# Side-chain replacements in an antibody Fv against a Pandoraea MmcQ/YjbR protein

A loop histidine, with acidic residues nearby, was the landmark of this site on the MmcQ/YjbR family DNA-binding protein from Pandoraea. All structures and outcomes described here were computed predictions, and none was confirmed by experiment.

Target sequence: MPSTISNSLLWIFEPLENDETFIPRKMFGADVAYVHGEQCLAVIDRDAPWDGLLVCTSREHHASLMGEMPVLRPHPVLGKWLYLPQSEAEFESVARHLTARVLAGDPRIGVEPKPRKPRKPRQPGK

Starting Fv: VH: EVQLVESGGGLVQPGGSLRLSCAASGFTISSYWMHWVRKAPGKGLEWVARINAAGGFTRYADSVKGRFTISADTSKNTAYLQMNSLRAEDTAVYYCSRPSKETGHALAYWGQGTLVTVSS VL: DIQMTQSPSSLSASVGDRVTITCRASQDIRKVLAWYQEKPGKAPKLLIYSASTLASGVPSRFSGSRSGTDFTLTISSLQPEDFATYYCQQYFSYTYTFGQGTKVEIK

Modelled complex:
């Protein structure tokens, strides 16, 4: 399967790459950062409203996160998550602040995915 | 030299309270997650709680959630574990621990521990 | 919570023996697993992190490996100072969990 287009926003995850619990995954045209098993951030480089950074959170945290970072807004399609459009003048500085918050363990950022069953080791030969 | 020194352990009745201290030297606690891990008599190690001392962000084991509070005073370079509503099963040696830059989140440094006994 | 099932609970071995201790995670934790050594009256000591990376100052006779959710600590040639209890521990989740421990007794 050809995968010739890279997400231009993957640089946002670079500070997370030194955390061994960090797992990047592709989901529905986005790159999603997992830290300590929680979905924390997603980056998408397509057309609005899929052009920037999504903060994986819940509605109870919206007021405090938007109060701290006023450029954040609920995503118009994924309304439980917050959205930082790539077009914002503060995009880079807020994106770096968000990765720092993830690394600091800010409980407002991160959602538990559905449980994953452990995989058995592959058996040798047949 | 990195050192972690726990204190505040002792004998306490069920339902009582106790505050443990972890005095740190050789590093600044605001740079690391600080952890409490305990070992009950005849049992294995059990992780209790962690704090990012800079931001005050905390996580707890289910067995202590709602009863224990981890905190930090960066001006004294000390982490604390406030233990309320103590039960006999909380009897253990309590260790303070932290990771290193090299080990990421694995617990590289440990104190000698402080004994908490919960008994009538 | 992620459960860590450690085996065996205890074993006896002679100096020079190859010793193997296993640990199984209840879910995928990638390689985010540590091994600790605990001796009576002393705090635990980190031996292995990231499933297979030897901690600083740990003798090369200790090694770790991973196959899926199964993890192994190996002591290639047991020494008298290796008499201890060994624990695996996942740190993949924010809420860490240990295996129940394996006591290694020297005959």
């Amino acid at each position: 399967m050809p995968s010739t287009i890279s997400n231009s926003l993957l640089w946002i995850f670079e500070p997370l790459e030194n955390d061994e619990t960090f797992i990047p995954r592709k989901m529905f045209g986005a790159d999603v950062a997992y830290v300590h098993g929680e979905q924390c951030l997603a980056v998408i480089d397509r057309d609005a409203p899929w052009d920037g950074l999504l903060v994986c959170t819940s509605r109870e945290h919206h007021a405090s996160l938007m109060g701290e970072m006023p450029v954040l807004r609920p995503h118009p399609v994924l309304g439980k998550w917050l959205y930082l459009p790539q077009s914002e003048a503060e995009f880079e500085s807020v994106a770096r602040h968000l990765t720092a918050r993830v690394l600091a363990g800010d409980p407002r950022i991160g959602v538990e995915p559905k449980p994953r069953k452990p995989r058995k080791p592959r058996q040798p030969g047949k | 030299e990195v050192q972690l020194v726990e204190s505040g352990g002792g004998l306490v009745q069920p339902g009582g309270s106790l505050r443990l201290s972890c005095a740190a030297s050789g590093f600044t606690i605001s740079s690391y997650w600080m952890h409490w891990v305990r070992k009950a008599p005849g049992k294995g190690l059990e992780w209790v709680a962690r704090i990012n001392a800079a931001g005050g962000f905390t996580r707890y084991a289910d067995s202590v959630k709602g009863r224990f509070t981890i905190s930090a005073d960066t001006s004294k370079n000390t982490a604390y574990l406030q233990m309320n509503s103590l039960r006999a099963e909380d009897t253990a040696v309590y260790y303070c621990s932290r990771p290193s830059k090299e080990t990421g989140h694995a617990l590289a440094y440990w104190g000698q521990g402080t004994l908490v006994t919960v008994s009538s | 919570d992620i459960q860590m099932t450690q085996s065996p609970s205890s074993l006896s071995a002679s100096v020079g023996d190859r010793v193997t201790i296993t640990c199984r995670a209840s879910q995928d934790i990638r390689k985010v697993l540590a091994w600790y050594q605990e001796k009576p009256g002393k705090a635990p000591k980190l031996l292995i992190y990231s499933a297979s990376t030897l901690a600083s100052g740990v003798p090369s006779r200790f090694s770790g490996s991973r196959s899926g959710t199964d993890f192994t600590l190996t002591i290639s040639s047991l020494q008298p100072e290796d008499f201890a209890t060994y624990y695996c521990q996942q740190y993949f989740s924010y809420t860490y969990t240990f295996g129940q421990g394996t006591k290694v007794e020297i005959k």

Numbering runs sequentially along each chain, and binder residues are labelled VH or VL. In the starting model, CDR-H3 and CDR-L3 met at target His36. VL also covered target Glu20, Thr21 and Ile23, while CDR-H2 lay along the target loop from Ala104 to Pro107. Each mutant was compared with the parent sequence, meaning the best design up to that point.

## VL Arg30 to Asn

Replacing VL Arg30 with Asn was predicted to strengthen binding, and the mutant became the parent sequence. Both side chains rested against target Ile23 from CDR-L1, so the contacts did not explain the gain.

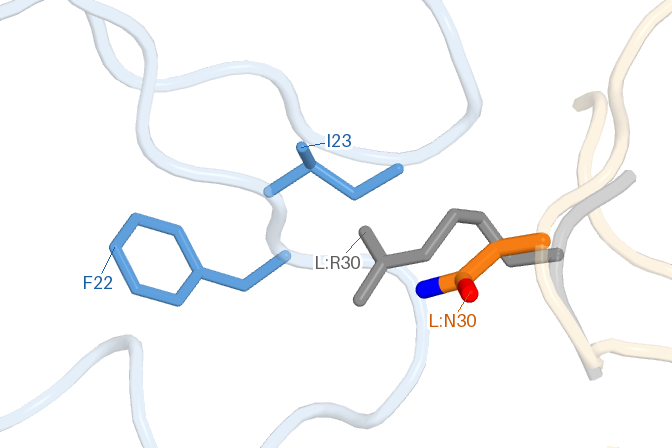
VL Arg30 (gray) to Asn (orange), with target Phe22 and Ile23 in blue. Each close-up shows one of several predicted models, with close polar atoms joined by dashes; only those that persist from model to model count as bonds in the text.

## VL Tyr94 to Ile

Changing VL Tyr94 to Ile made the Fv far less likely to bind, by the model, and Tyr stayed. This CDR-L3 ring had touched target His36, Glu38 and Gly105, whereas Ile reached only His36. VL Tyr91 also lost its backbone hydrogen bond to that histidine. A short, branched side chain probably could not cover the same surface as a flat ring.

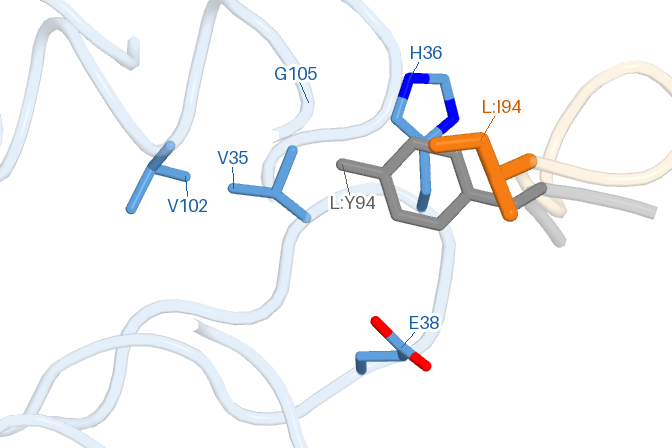
VL Tyr94 to Ile, with target His36, Glu38 and Gly105.

## VH Trp33 to Phe

VH Trp33 to Phe was predicted to strengthen binding and was carried forward. The contact made by this CDR-H1 residue moved from target Gly105 to Ala104. Meanwhile VL Tyr96 settled against target His36, and VL Tyr94 left target Gly105. The smaller ring may have let the neighbouring loops sit more comfortably.

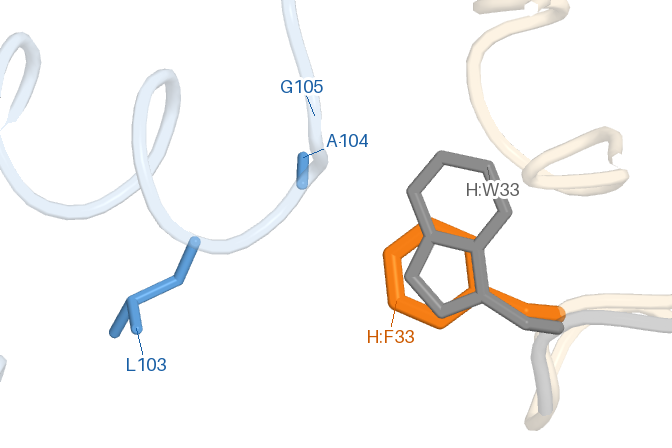
VH Trp33 to Phe, beside target Leu103, Ala104 and Gly105.

## VL Tyr96 to Gly

Predicted binding hardly changed when VL Tyr96 became Gly, and the parent sequence stood. The CDR-L3 tyrosine had leaned on target His36, while Gly made no lasting contact. That packing therefore appeared dispensable.

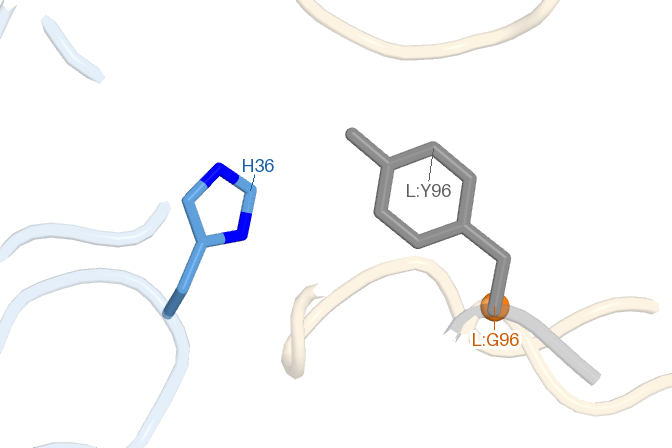
VL Tyr96 to Gly, with target His36.

## VL Asn30 to Gln

The VL Asn30 to Gln mutant was about as likely to bind as the parent sequence, by the model, so Asn remained. In this parent, Asn only grazed target Glu20 and Ile23. The longer Gln packed against Ile23 without evident benefit, suggesting that either neutral amide served.

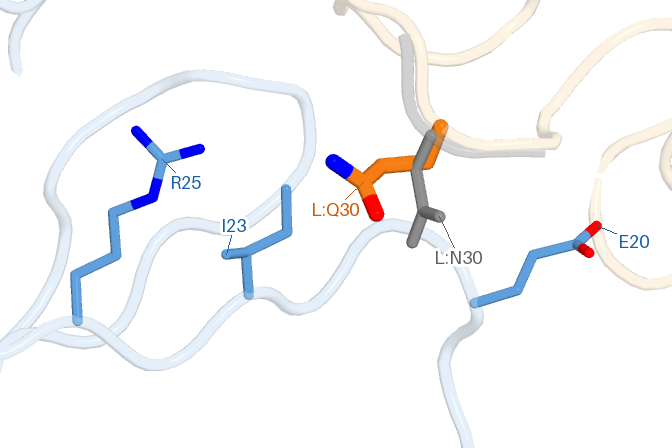
VL Asn30 to Gln, near target Glu20, Ile23 and Arg25.

## VL Phe92 to Met

VL Phe92 to Met left predicted binding much the same and was not adopted. In CDR-L3, Phe had covered target Ile23 and Gly37, whereas Met covered Thr21 and Ile23. The backbone hydrogen bond to target His36 survived, and VH His105 gained a hydrogen bond to the same residue. A flexible hydrophobic side chain seemed an adequate substitute for this ring.

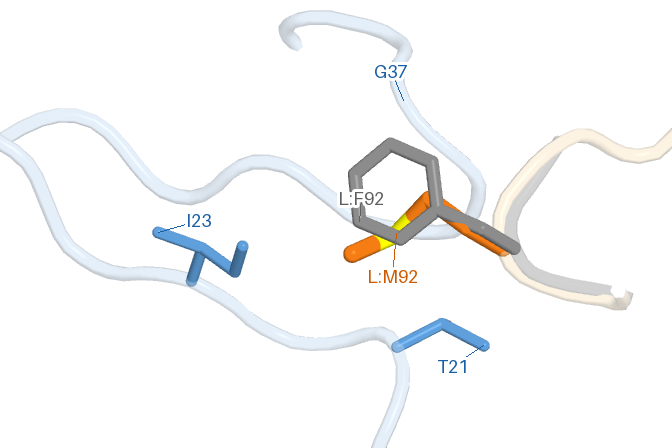
VL Phe92 to Met, with target Thr21, Ile23 and Gly37.

## VL Ser93 to Gly

Replacing VL Ser93 with Gly was predicted to weaken binding greatly, so Ser was retained. Ser had only brushed target His36, while Gly formed a backbone hydrogen bond to it. VH His105 exchanged its hydrogen bond to target Asp19 for one to His36, and VL Phe92 reached target Thr21. Losing the Asp19 bond or loosening CDR-L3 with glycine may have mattered, but the contacts alone did not account for so large an effect.

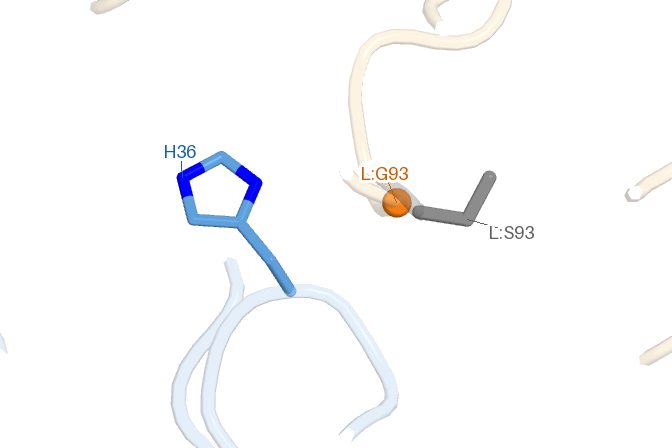
VL Ser93 to Gly, beside target His36.

## VL Tyr94 to His

With VL Tyr94 changed to His, modelled binding held level, and the parent sequence was kept. Like Tyr, His lay against target His36 and Glu38. It added a hydrogen bond to that glutamate, and the VL Ser93 backbone bonded to target His36. Set beside the Ile mutant, this suggested that a flat aromatic ring was the useful feature.

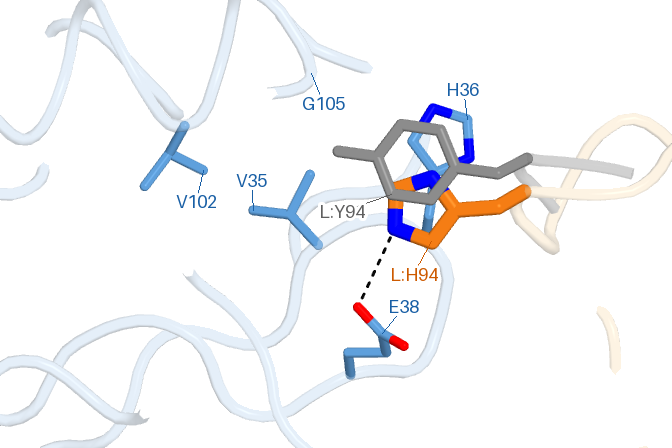
VL Tyr94 to His, with target His36, Glu38 and Gly105.

## VH Asn52 to Asp

VH Asn52 to Asp made the Fv more likely to bind, by the model, and entered the parent sequence. Asn, in CDR-H2, had hydrogen-bonded to the backbone of target Ala104, whereas Asp simply rested against that residue. VH Arg50 now bonded to the Ala104 backbone, and VH Arg59 to the backbone of target Gly105 (as in the starting model) and Asp106. The new negative charge may have helped orient these arginines toward the target loop.

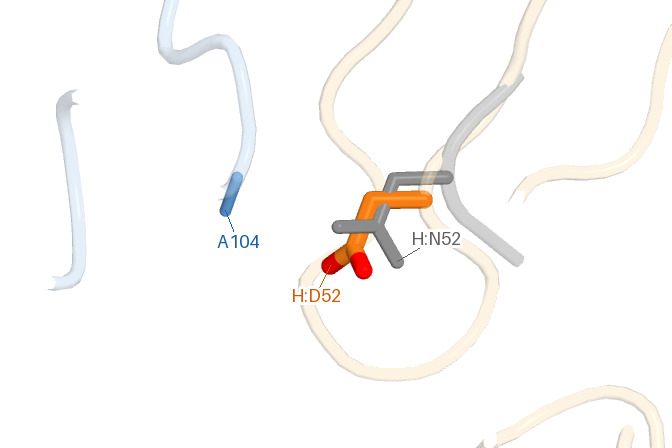
VH Asn52 to Asp, next to target Ala104.

## VL Tyr91 to Arg

Weaker binding was predicted for VL Tyr91 to Arg, and the replacement was dropped. The CDR-L3 tyrosine had packed against and hydrogen-bonded to target Glu20, while its backbone bonded to target His36. Arg traded these contacts for a salt bridge with Glu20. The charge pair apparently did not repay what was lost.

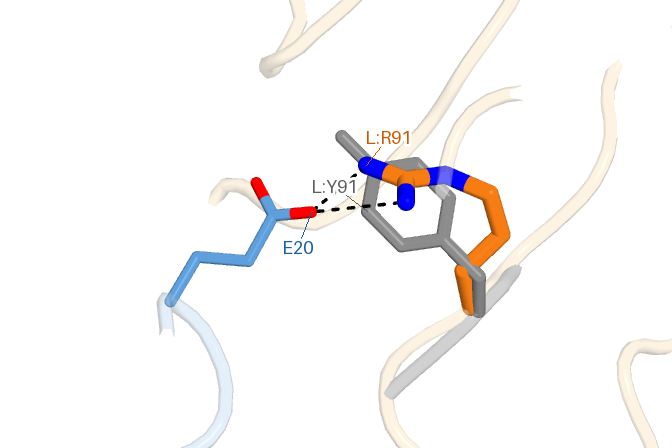
VL Tyr91 to Arg, with target Glu20.

## VL Tyr94 to Pro

The VL Tyr94 to Pro mutant was far less likely to bind, by the model, and was discarded. Tyr had lain across target His36 and Glu38, but the mutant could not be placed reliably, leaving no new contacts to interpret. Proline's lack of an aromatic ring and its constrained backbone were both plausible causes.

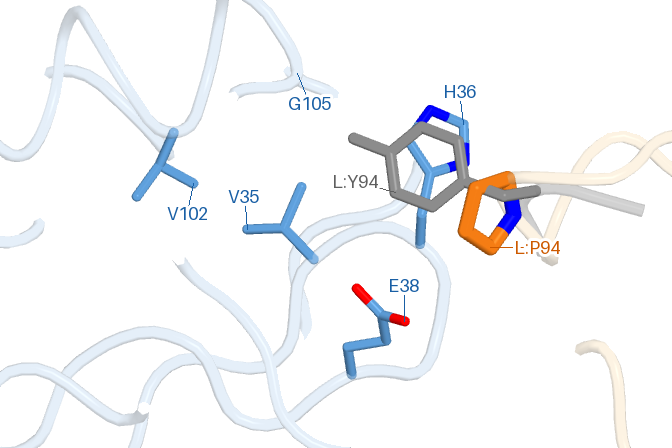
VL Tyr94 to Pro, with target Val35, His36 and Glu38.

## VH Asp52 to Pro

Changing VH Asp52 to Pro was predicted to weaken binding sharply, so Asp stayed. Asp had sat against target Ala104, whereas Pro yielded no trustworthy arrangement of the complex. Proline may have distorted CDR-H2, besides removing the charge near its arginines.

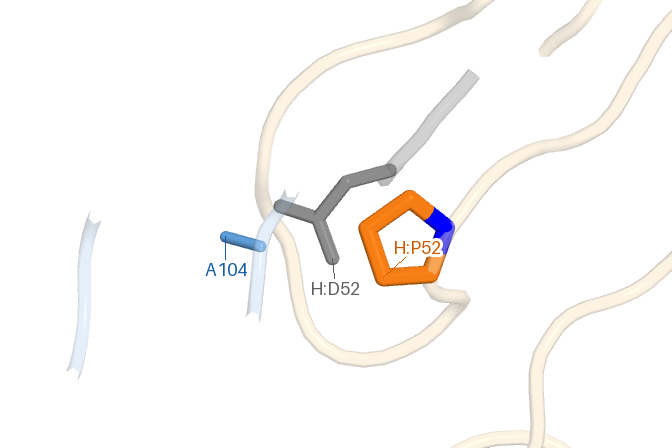
VH Asp52 to Pro, with target Ala104.

## VL Tyr91 to Met

VL Tyr91 to Met made little difference to predicted binding and was not carried forward. Met gave up the contacts with target Glu20 but, unlike Arg, preserved the backbone hydrogen bond to target His36. That bond, or the absence of charge, may have mattered more here than reaching the glutamate.

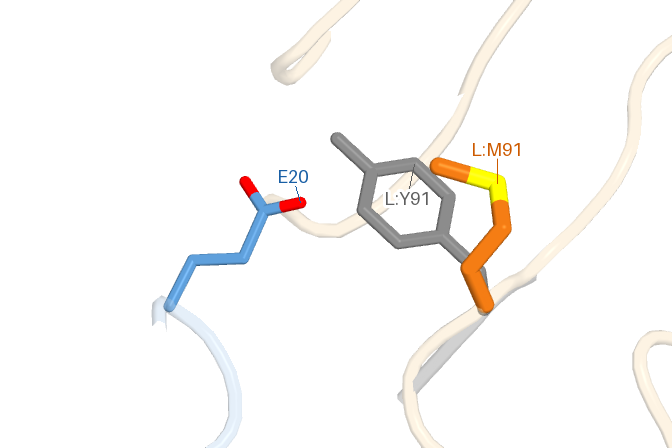
VL Tyr91 to Met, near target Glu20.

## VL Tyr94 to Lys

Much weaker binding was predicted for VL Tyr94 to Lys, and Tyr was kept. Lys formed salt bridges with target Glu38 and Glu112 but lost the ring's contact with target His36. The Fv shifted, and although the VL Ser93 backbone gained a bond to that histidine, VH Arg50 lost its hydrogen bond to target Ala104. VH Arg59 lost both its salt bridge with target Glu38 and its bond to Gly105. Besides lacking a ring, Lys may have competed with this arginine for the glutamate.

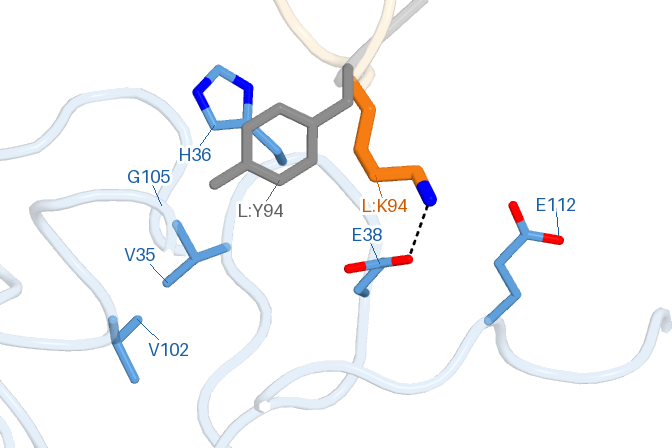
VL Tyr94 to Lys, with target His36, Glu38 and Glu112.

## VH Phe57 to Tyr

Replacing VH Phe57 with Tyr left the Fv about equally likely to bind, by the model, and Phe remained. Either ring stretched from CDR-H2 over target Arg101 and Ala104 through Pro107. Tyr added a hydrogen bond to Arg101, but the shared packing seemed to be what counted.

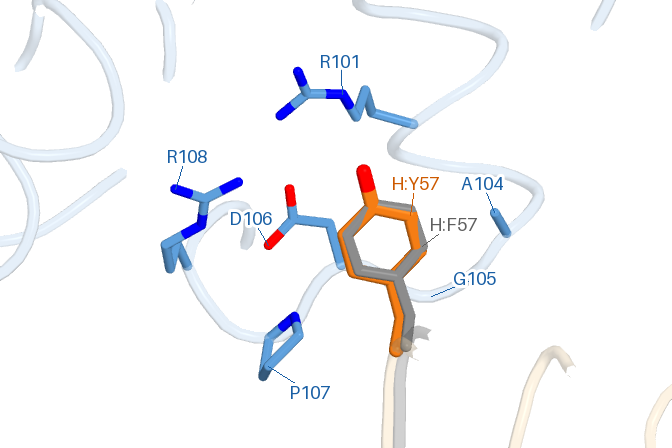
VH Phe57 to Tyr, with target Arg101 and Ala104 through Arg108.

## VL Ser50 to Lys

VL Ser50 to Lys was predicted to be roughly neutral for binding, leaving the parent sequence unchanged. The CDR-L2 serine had hydrogen-bonded to target Glu20, while Lys merely lay against it. VL Tyr91 lost its hydrogen bond to that glutamate, but VH His105 gained packing and a backbone bond there, perhaps in compensation.

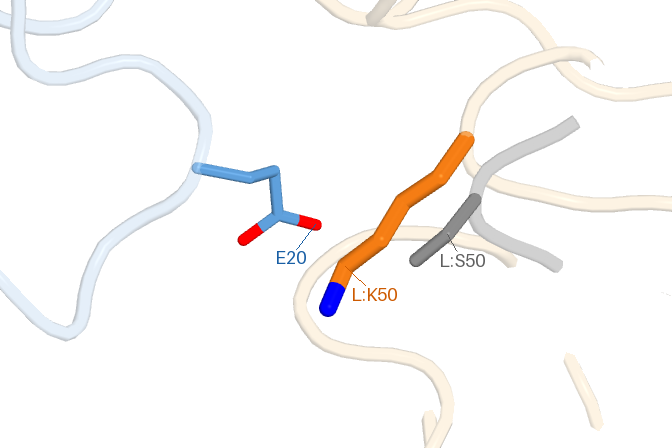
VL Ser50 to Lys, beside target Glu20.

## The resulting Fv

The best design combined VL Arg30 to Asn, VH Trp33 to Phe and VH Asn52 to Asp. By the model, it was far more likely to bind than the starting Fv, and its interface was predicted with confidence.

Final Fv: VH: EVQLVESGGGLVQPGGSLRLSCAASGFTISSYFMHWVRKAPGKGLEWVARIDAAGGFTRYADSVKGRFTISADTSKNTAYLQMNSLRAEDTAVYYCSRPSKETGHALAYWGQGTLVTVSS VL: DIQMTQSPSSLSASVGDRVTITCRASQDINKVLAWYQEKPGKAPKLLIYSASTLASGVPSRFSGSRSGTDFTLTISSLQPEDFATYYCQQYFSYTYTFGQGTKVEIK

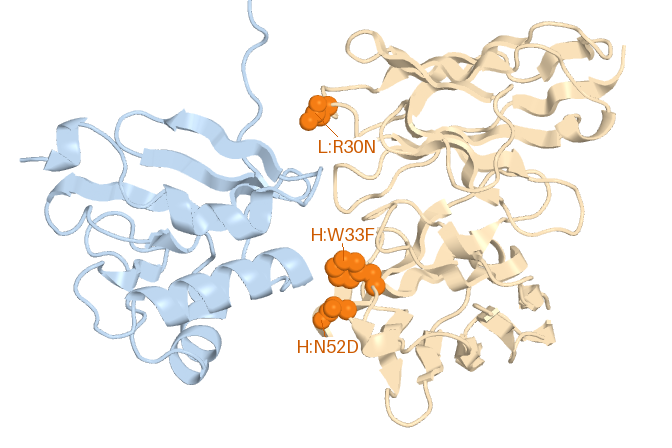
The whole final complex, with the target pale blue, the binder pale orange and the side chains that differ from the start as orange spheres.

## What the predictions favored

Around target His36 and Glu38, the predictions favored an aromatic ring at VL 94, either Tyr or His, and Ser over Gly at VL 93. Bulky uncharged residues suited VL 91 and 92, where Met could stand in for either ring with the backbone bonds to target His36 intact. VH His105 touched target Asp19 and His36 but was never varied.

Along the target loop from Ala104 to Pro107, the preferred residues were Phe at VH 33, Asp at VH 52 and Phe or Tyr at VH 57, with VH Arg50 and Arg59 bonding to the target backbone. Elsewhere, a neutral amide was favored over Arg at VL 30, while VL 50 tolerated Lys and VL 96 tolerated Gly.

The predictions argued against Pro at VH 52 or VL 94, Ile at VL 94, and positive charge at VL 91 or 94. Despite the site's acidic residues, new salt bridges from those VL positions came with the loss of existing contacts and with weaker predicted binding.